The starting design was a 78-residue minibinder that lay with two helices against a largely helical CZB domain-containing protein from Rhodocyclales.

Target sequence: MKVVEEGYSETPVATIKANDQCAFGRWLKNDFPHAAKQGADYRRIDELHRKFHQCAGSIAELACAGKPDQARAELGSNGCYHRASTELVGALAAWKRQLS

Starting design: MKKLIRFRVPITRDEEEVGIMKEIFSELFDGEVEYDDEDGTLIIDVPDDMDPKLVRAVIADLVETLYEIMKVIKKNGR

Structure prediction before any mutation:
């Protein structure tokens, strides 16, 4: 049995960037059709999900660097948080459309 | 008219978080998003176009991620 103990890091940045511990990361692992995991749609969706968490982490880094106004700007409609979310959902919708 | 599926999502009663979530989810799902202040829940009506389990996972990821970001912002930028 492998036991991996999460360190005592209290930096939320590492937690925010972790894209395999979130609900969608678990859905990708457990519920995305296994046969389709070799396809371009899976790779794009996985890439966009990683991009989303990288954006979220960069926002947290801005806040940690004493730049909360810049962090809040990235959460707005013209920031990376909105853009990355839209790209991910758009890729999921495109994938779903091809299955019809 | 397509059938809608209603998702109820518990979130913090932070007005800033609620505002951000309402804006994002209405854009993502082309719909109105309401906040039930009594229960502290977002109510999101989503067209029945996608697997509900997938939709719930996306919603949860966005909500949980924003919650953690806002904690950092408030800790460092009150």
């Amino acid at each position: 049995m492998k036991v991996v103990e999460e360190g005592y890091s209290e930096t939320p940045v590492a937690t925010i960037k972790a894209n395999d511990q979130c609900a969608f990361g678990r859905w990708l692992k457990n519920d995305f059709p296994h046969a389709a995991k070799q396809g371009a749609d899976y790779r794009r969706i996985d890439e966009l999900h990683r991009k989303f968490h990288q954006c979220a982490g960069s926002i947290a880094e801005l806040a940690c660097a004493g730049k909360p106004d810049q962090a809040r700007a990235e959460l707005g409609s013209n920031g990376c948080y909105h853009r990355a979310s839209t790209e991910l959902v758009g890729a999921l919708a495109a994938w779903k459309r091809q299955l019809s | 008219m397509k059938k809608l599926i209603r998702f109820r999502v518990p979130i913090t009663r932070d007005e800033e978080e609620v505002g951000i979530m309402k804006e994002i989810f209405s854009e993502l799902f082309d719909g109105e998003v309401e906040y039930d202040d009594e229960d502290g829940t977002l109510i999101i009506d989503v067209p029945d176009d996608m697997d509900p389990k997938l939709v719930r996972a996306v919603i949860a990821d966005l909500v949980e991620t924003l919650y953690e970001i806002m904690k950092v912002i408030k800790k460092n930028g009150r």

All structures and outcomes described here were computed, and none was measured. Mutations and bare position numbers refer to the binder, while named residues belong to the target unless assigned to the binder.

The binder's second helix supplied most of the interface. At one end, binder Lys53 formed a salt bridge with Asp31, and binder Leu54 rested against Phe24, Trp27 and Leu92. Further along, binder Asp61 hydrogen-bonded to His49 and His53, and binder Ile69 sat among Ala56, Ile59, Leu75 and Tyr81. The first helix ran alongside, covering residues from Arg72 to Val89.

For the first design, combining I20Y, L66W, V72M and N76M, predicted binding to the target was lower. The methionine at 72 reached Pro12 and Ile16, the tryptophan added Tyr81, and the tyrosine hydrogen-bonded to the Leu75 backbone. However, positions 16, 57 and 73 lost packing, suggesting that the added bulk disturbed the fit. The starting design was retained.

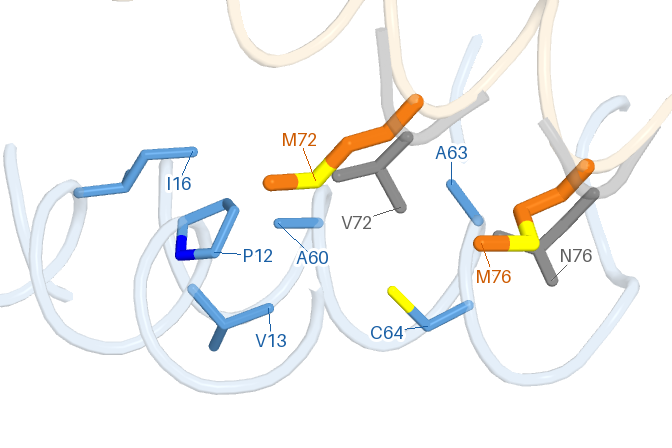
V72M and N76M are shown with old side chains in gray and new ones in orange, beside target Pro12, Ile16, Ala60 and Cys64 in blue. Each close-up shows one of several predicted models, with close polar atoms joined by dashes; the text follows the consensus of the predictions, so the two can differ.

Predicted affinity for the L62H and V72Y variant stayed about the same. The histidine kept the leucine's contacts and added a hydrogen bond to Ser85. Where valine had met only Ala60, tyrosine also covered Glu10, Val13, Ile16 and Cys64 and bonded to the Thr11 backbone. These richer contacts brought no evident benefit, and the pair was set aside.

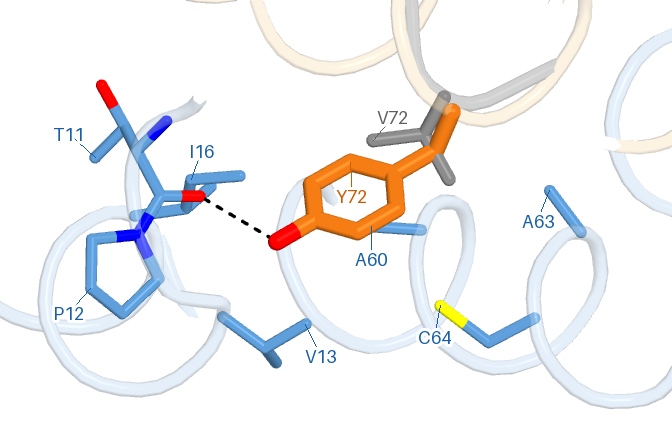
V72Y is shown with target Thr11, Val13, Ile16 and Ala60.

Together, I5T, L28N, L54M and E68R were estimated to boost binding. Methionine at 54 exchanged Phe24 for Trp95 while keeping Trp27 and Leu92, perhaps because a flexible chain fits well between aromatic rings. Asparagine at 28 added a hydrogen bond to Thr86, arginine at 68 reached Thr15, and position 5 stayed off the interface. No mutation could be credited alone, and all four were carried forward.

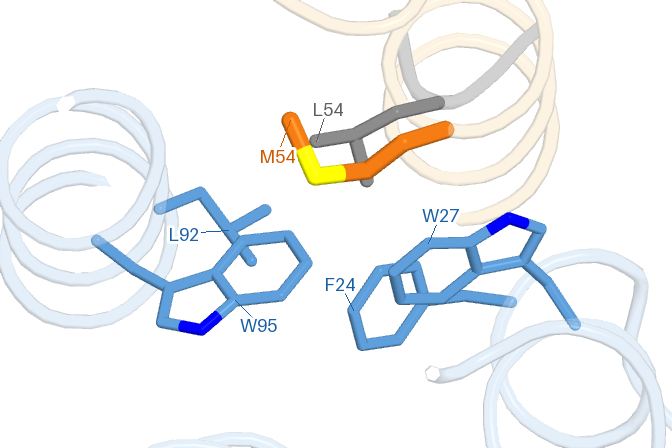
L54M is shown among target Phe24, Trp27, Leu92 and Trp95.

When E23M and N76D were introduced, binding was predicted to stay about the same. The methionine added Ser77 to an existing contact with His82, while the aspartate only grazed Ala63, against which asparagine had rested. These appeared to be minor exchanges, and neither was kept.

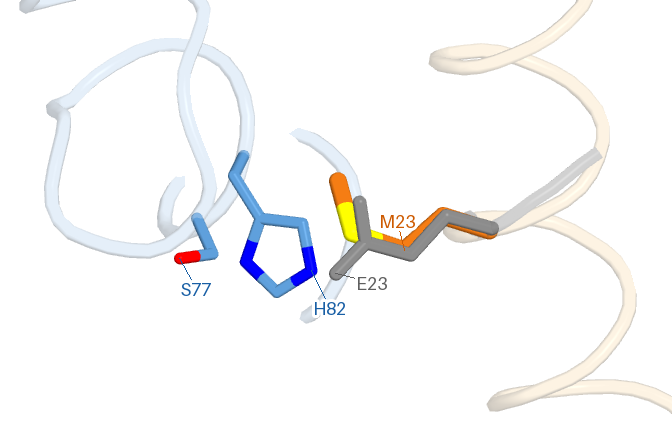
E23M is shown beside target Ser77 and His82.

Relative to the best design so far, I24L, M50Q, L62H and I73V left predicted affinity near baseline. Leucine at 24 kept the same partners, and histidine again bonded to Ser85. Glutamine at 50 lost the methionine's hold on Leu92, and the shorter valine lost Ala71. Gains and losses may have cancelled, and the design was not adopted.

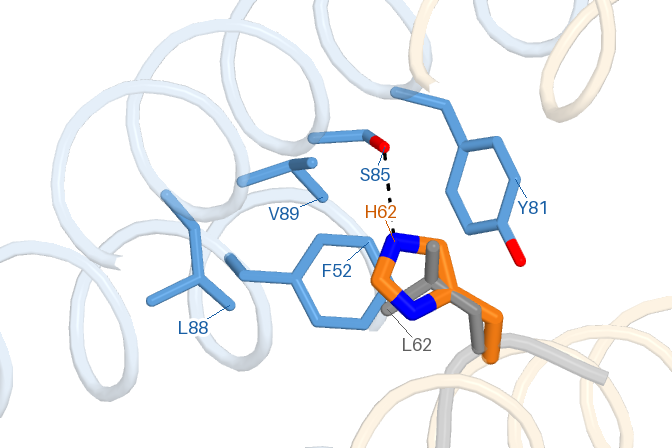
L62H is shown with target Phe52, Tyr81 and Ser85.

For K71R, V72Y, N76R and G77S, computed binding was higher, and this became the best design so far. The tyrosine repeated its broad contacts, arginine at 76 formed a salt bridge with Glu10 and reached Cys64 and Pro68, and serine bonded to Arg72. Arginine at 71 only brushed Glu10. Since V72Y had brought no gain alongside L62H, its new neighbours may have mattered.

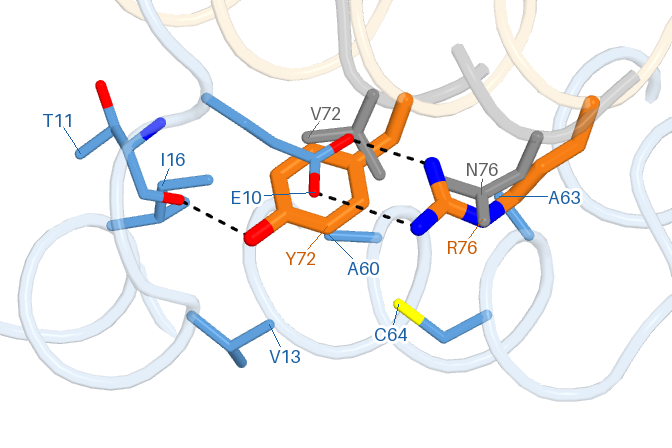
V72Y and N76R are shown with target Glu10, Thr11, Ile16 and Cys64.

Predicted affinity for the E17I and I20M variant went up, and both mutations were carried forward. Position 17 made no lasting contact before or after, while position 20 traded Leu75 for His82 and kept Tyr81. Positions 24 and 25 now met Val89, and binder Glu27 bonded to Thr86, suggesting that the first helix had settled differently.

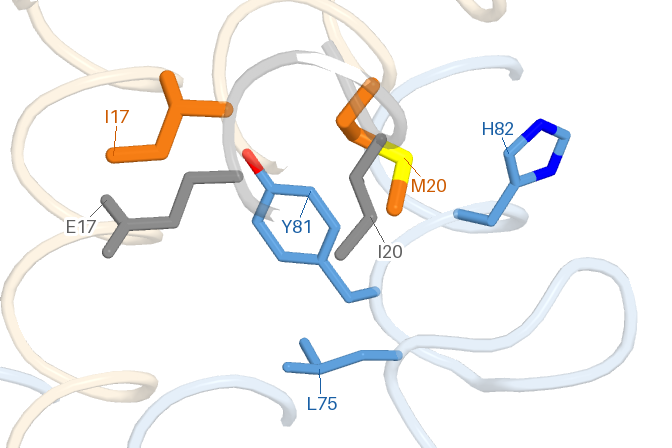
I20M and E17I are shown with target Leu75, Tyr81 and His82.

V58L and K75R were estimated to leave binding essentially unchanged. Leucine touched the same Phe24, Leu88 and Leu92 as valine, so this hydrophobic patch apparently tolerated a slightly larger residue. The arginine gained a salt bridge with Glu10, possibly redundant with that from binder Arg76. Neither was retained.

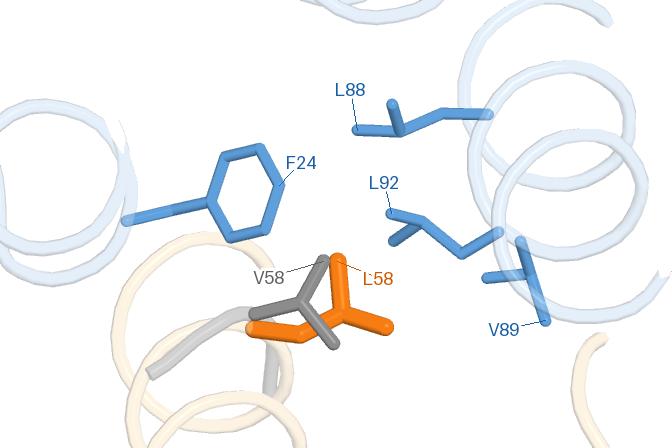
V58L is shown against target Phe24, Leu88 and Leu92.

With E16Y, A57V, L62V and I69Y introduced, binding was predicted to weaken greatly, and the design was discarded. Position 16 lost its salt bridge with Arg72 and position 62 lost Ser85, although valine at 57 gained Trp27. Tyrosine at 69 bonded to the Ala56 backbone but lost Ile16; its large, polar-tipped ring may have suited this hydrophobic site poorly.

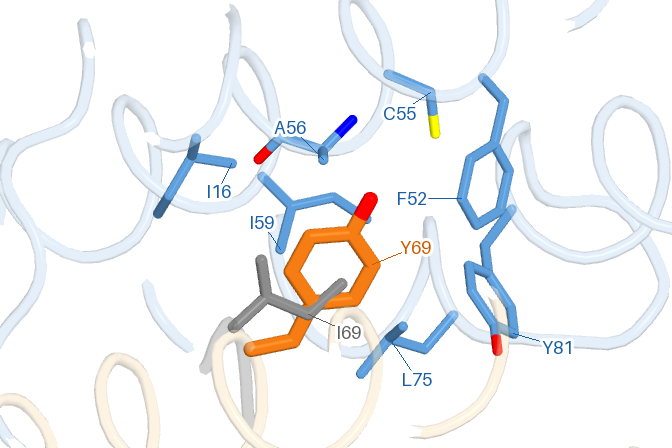
I69Y is shown among target Ile16, Ala56, Ile59, Leu75 and Tyr81.

Against the best design so far, K53W, M54Y, R71K and K75Y lowered predicted affinity sharply and were dropped. Tryptophan could not replace the lysine's salt bridge with Asp31, and position 71 lost a hydrogen bond to the Tyr8 backbone. Tyrosine at 54 kept the methionine's partners, so any cost there was not apparent from contacts.

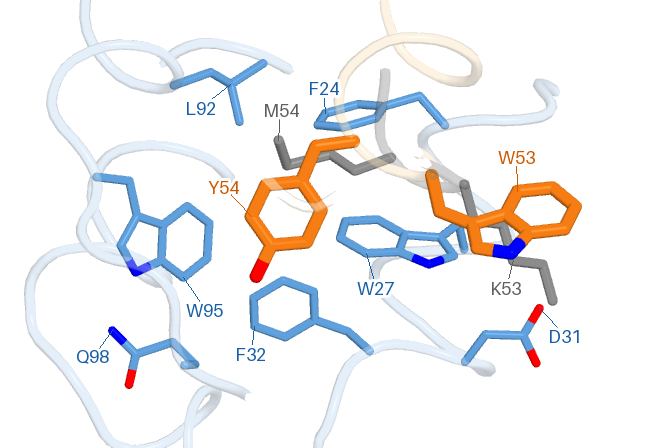
M54Y and K53W are shown with target Trp27, Asp31, Leu92 and Trp95.

For E23K, L62M, Y67D and Y72L, modelled binding was lower. Leucine at 72 gave up Glu10, Val13, Ile16 and the bond to Thr11, a residue that binder Arg68 also released. These losses plausibly outweighed new contacts from position 23 to Ser77 and from 62 to Val89. Position 67 remained off the interface, and the design was not kept.

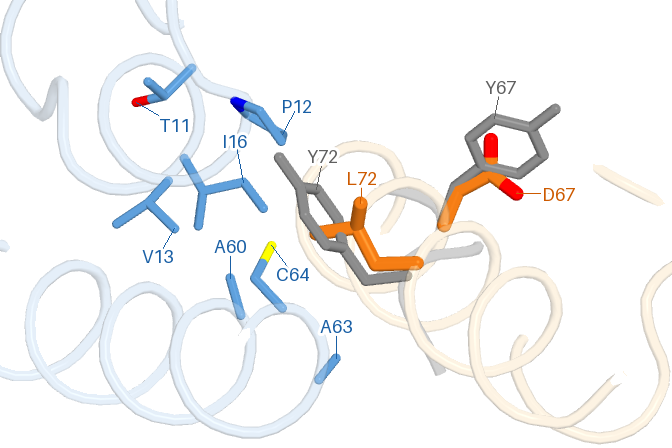
Y72L and Y67D are shown with target Thr11, Pro12, Ala60 and Cys64.

Predicted affinity for the M50R, M54Y, R68Y and K74Q variant fell steeply, and it was discarded. Arginine at 50 lost the methionine's packing against Leu92 and Lys96, tyrosine at 54 exchanged Trp95 for Lys96, and position 68 lost its hydrogen bond to Thr11. The surface around Leu92 may prefer flexible, nonpolar side chains.

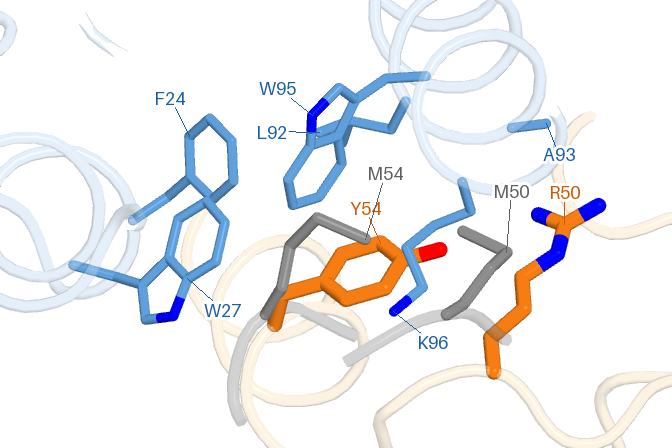
M54Y and M50R are shown with target Trp27, Leu92, Trp95 and Lys96.

I24L and L62H were estimated to diminish binding and were not adopted. Histidine bonded to Ser85 as before, but position 24 shifted from Val89 toward Tyr81 and His82, which binder Met20 vacated. Both mutations had been tolerated in an earlier combination, so the leucine may have competed with the methionine since installed at 20.

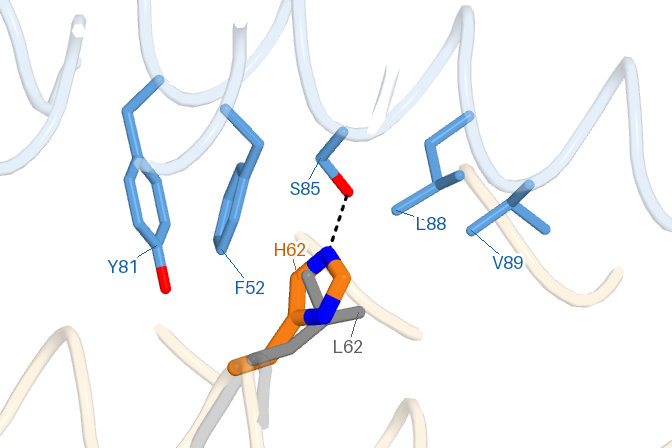
L62H is shown near target Phe52, Ser85 and Val89.

When D51Q, K53E, E64T and I69P were introduced, binding was expected to weaken severely. Glutamate at 53 removed the salt bridge, presumably placing like charges near Asp31. Proline at 69 retained only Ile59 from the isoleucine's hydrophobic cluster and, lacking a backbone amide hydrogen, probably strained the helix. The design was rejected.

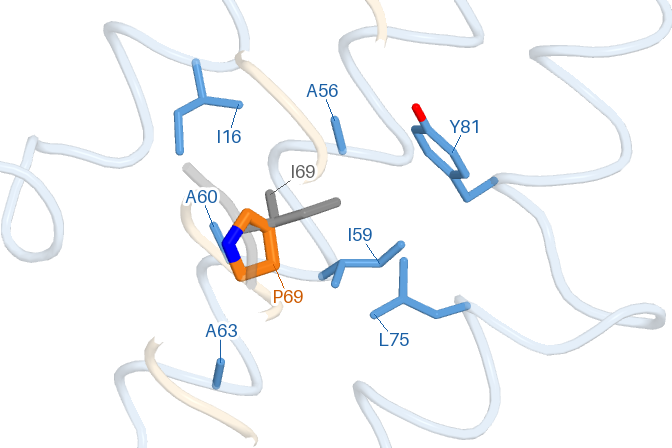
I69P is shown among target Ile16, Ala56, Ile59 and Leu75.

Compared with the best design so far, E23S, N28D, D49E and I73Y lowered predicted affinity and were set aside. Aspartate at 28 lost Val89 and the bond to the Thr86 backbone, perhaps because it lacks asparagine's side-chain donor. Tyrosine at 73 bonded to Arg72 but lost Ala71, and neighbouring positions 66 and 69 also lost packing.

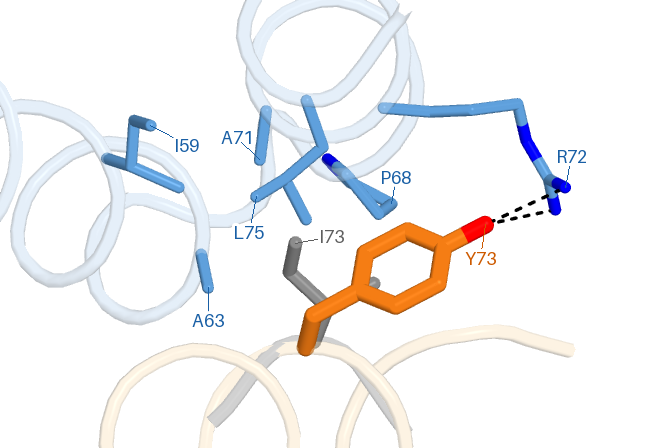
I73Y is shown beside target Ala71, Arg72 and Leu75.

For F25L, K53S, V58A and I73M, predicted binding was much lower. Serine bonded to Trp27 but forfeited Asp31, alanine no longer reached Leu88 or Leu92, and position 25 lost Val89. Methionine at 73 kept the same partners, making the shortened side chains the likelier causes. None was kept.

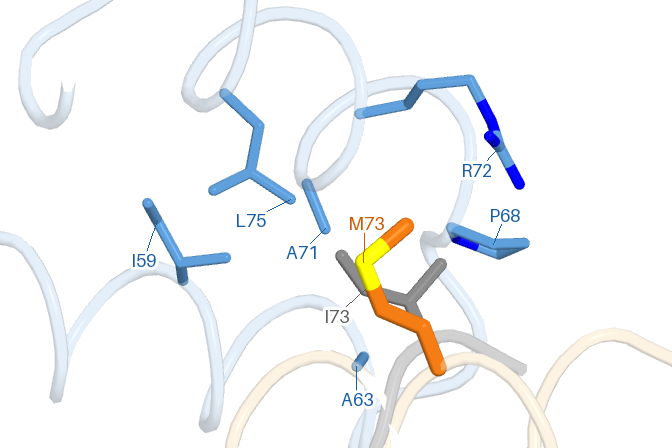
I73M is shown with target Ala63, Ala71, Arg72 and Leu75.

Predicted affinity for the K53T and L62H variant went down, and it was not adopted. Threonine lost the Asp31 salt bridge and scarcely reached Trp27, while histidine again bonded to Ser85. The missing charge pair offered a plausible explanation, although the two mutations were not separated.

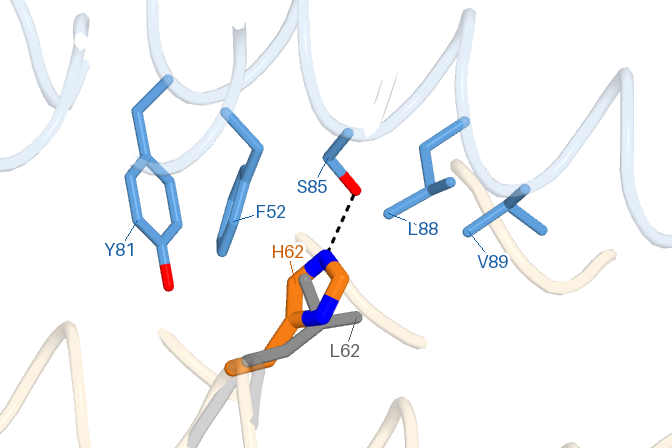
L62H is shown with target Phe52, Tyr81, Ser85 and Leu88.

The best design overall was the one completed by E17I and I20M, which also carried I5T, L28N, L54M, E68R, K71R, V72Y, N76R and G77S. Its predicted binding was far better than that of the starting design, and its interface was modelled with confidence.

Final design: MKKLTRFRVPITRDEEIVGMMKEIFSENFDGEVEYDDEDGTLIIDVPDDMDPKMVRAVIADLVETLYRIMRYIKKRSR

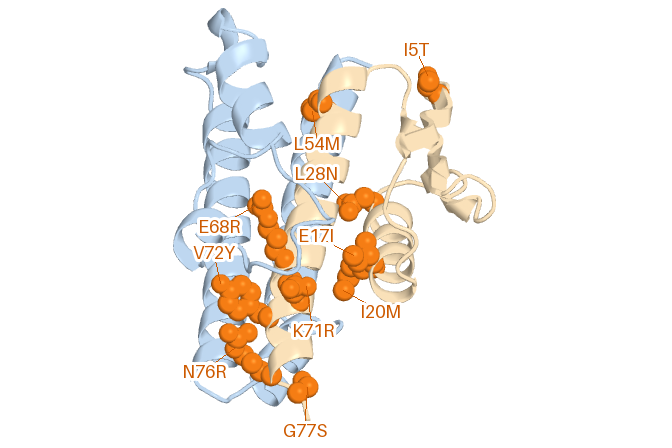
The final complex is shown with the target in pale blue, the binder in pale orange and side chains that differ from the start as orange spheres.

Overall, the predictions favored a hydrophobic face on the second helix with a salt bridge near each end, from binder Lys53 to Asp31 and from binder Arg76 to Glu10. Between them, they favored methionine at 54 against Trp27 and Trp95, valine or leucine at 58, isoleucine at 69 and 73, and tyrosine at 72 reaching the Thr11 loop. Leucine sufficed at 62, where histidine's extra hydrogen bond never accompanied an improvement. Binder Asp61 retained its bonds to His49 and His53, although its importance was not tested. Supporting contacts came from methionines at 20 and 50, asparagine at 28 and arginine at 68.

The predictions disfavored designs that replaced lysine at 53, put tyrosine at 54, 69 or 73, placed proline at 69, or shrank position 58 to alanine. Because mutations always came in groups, these preferences remain inferences, but they pointed toward preserving the fitted hydrophobic face and its charge pairs while extending contacts at the edges.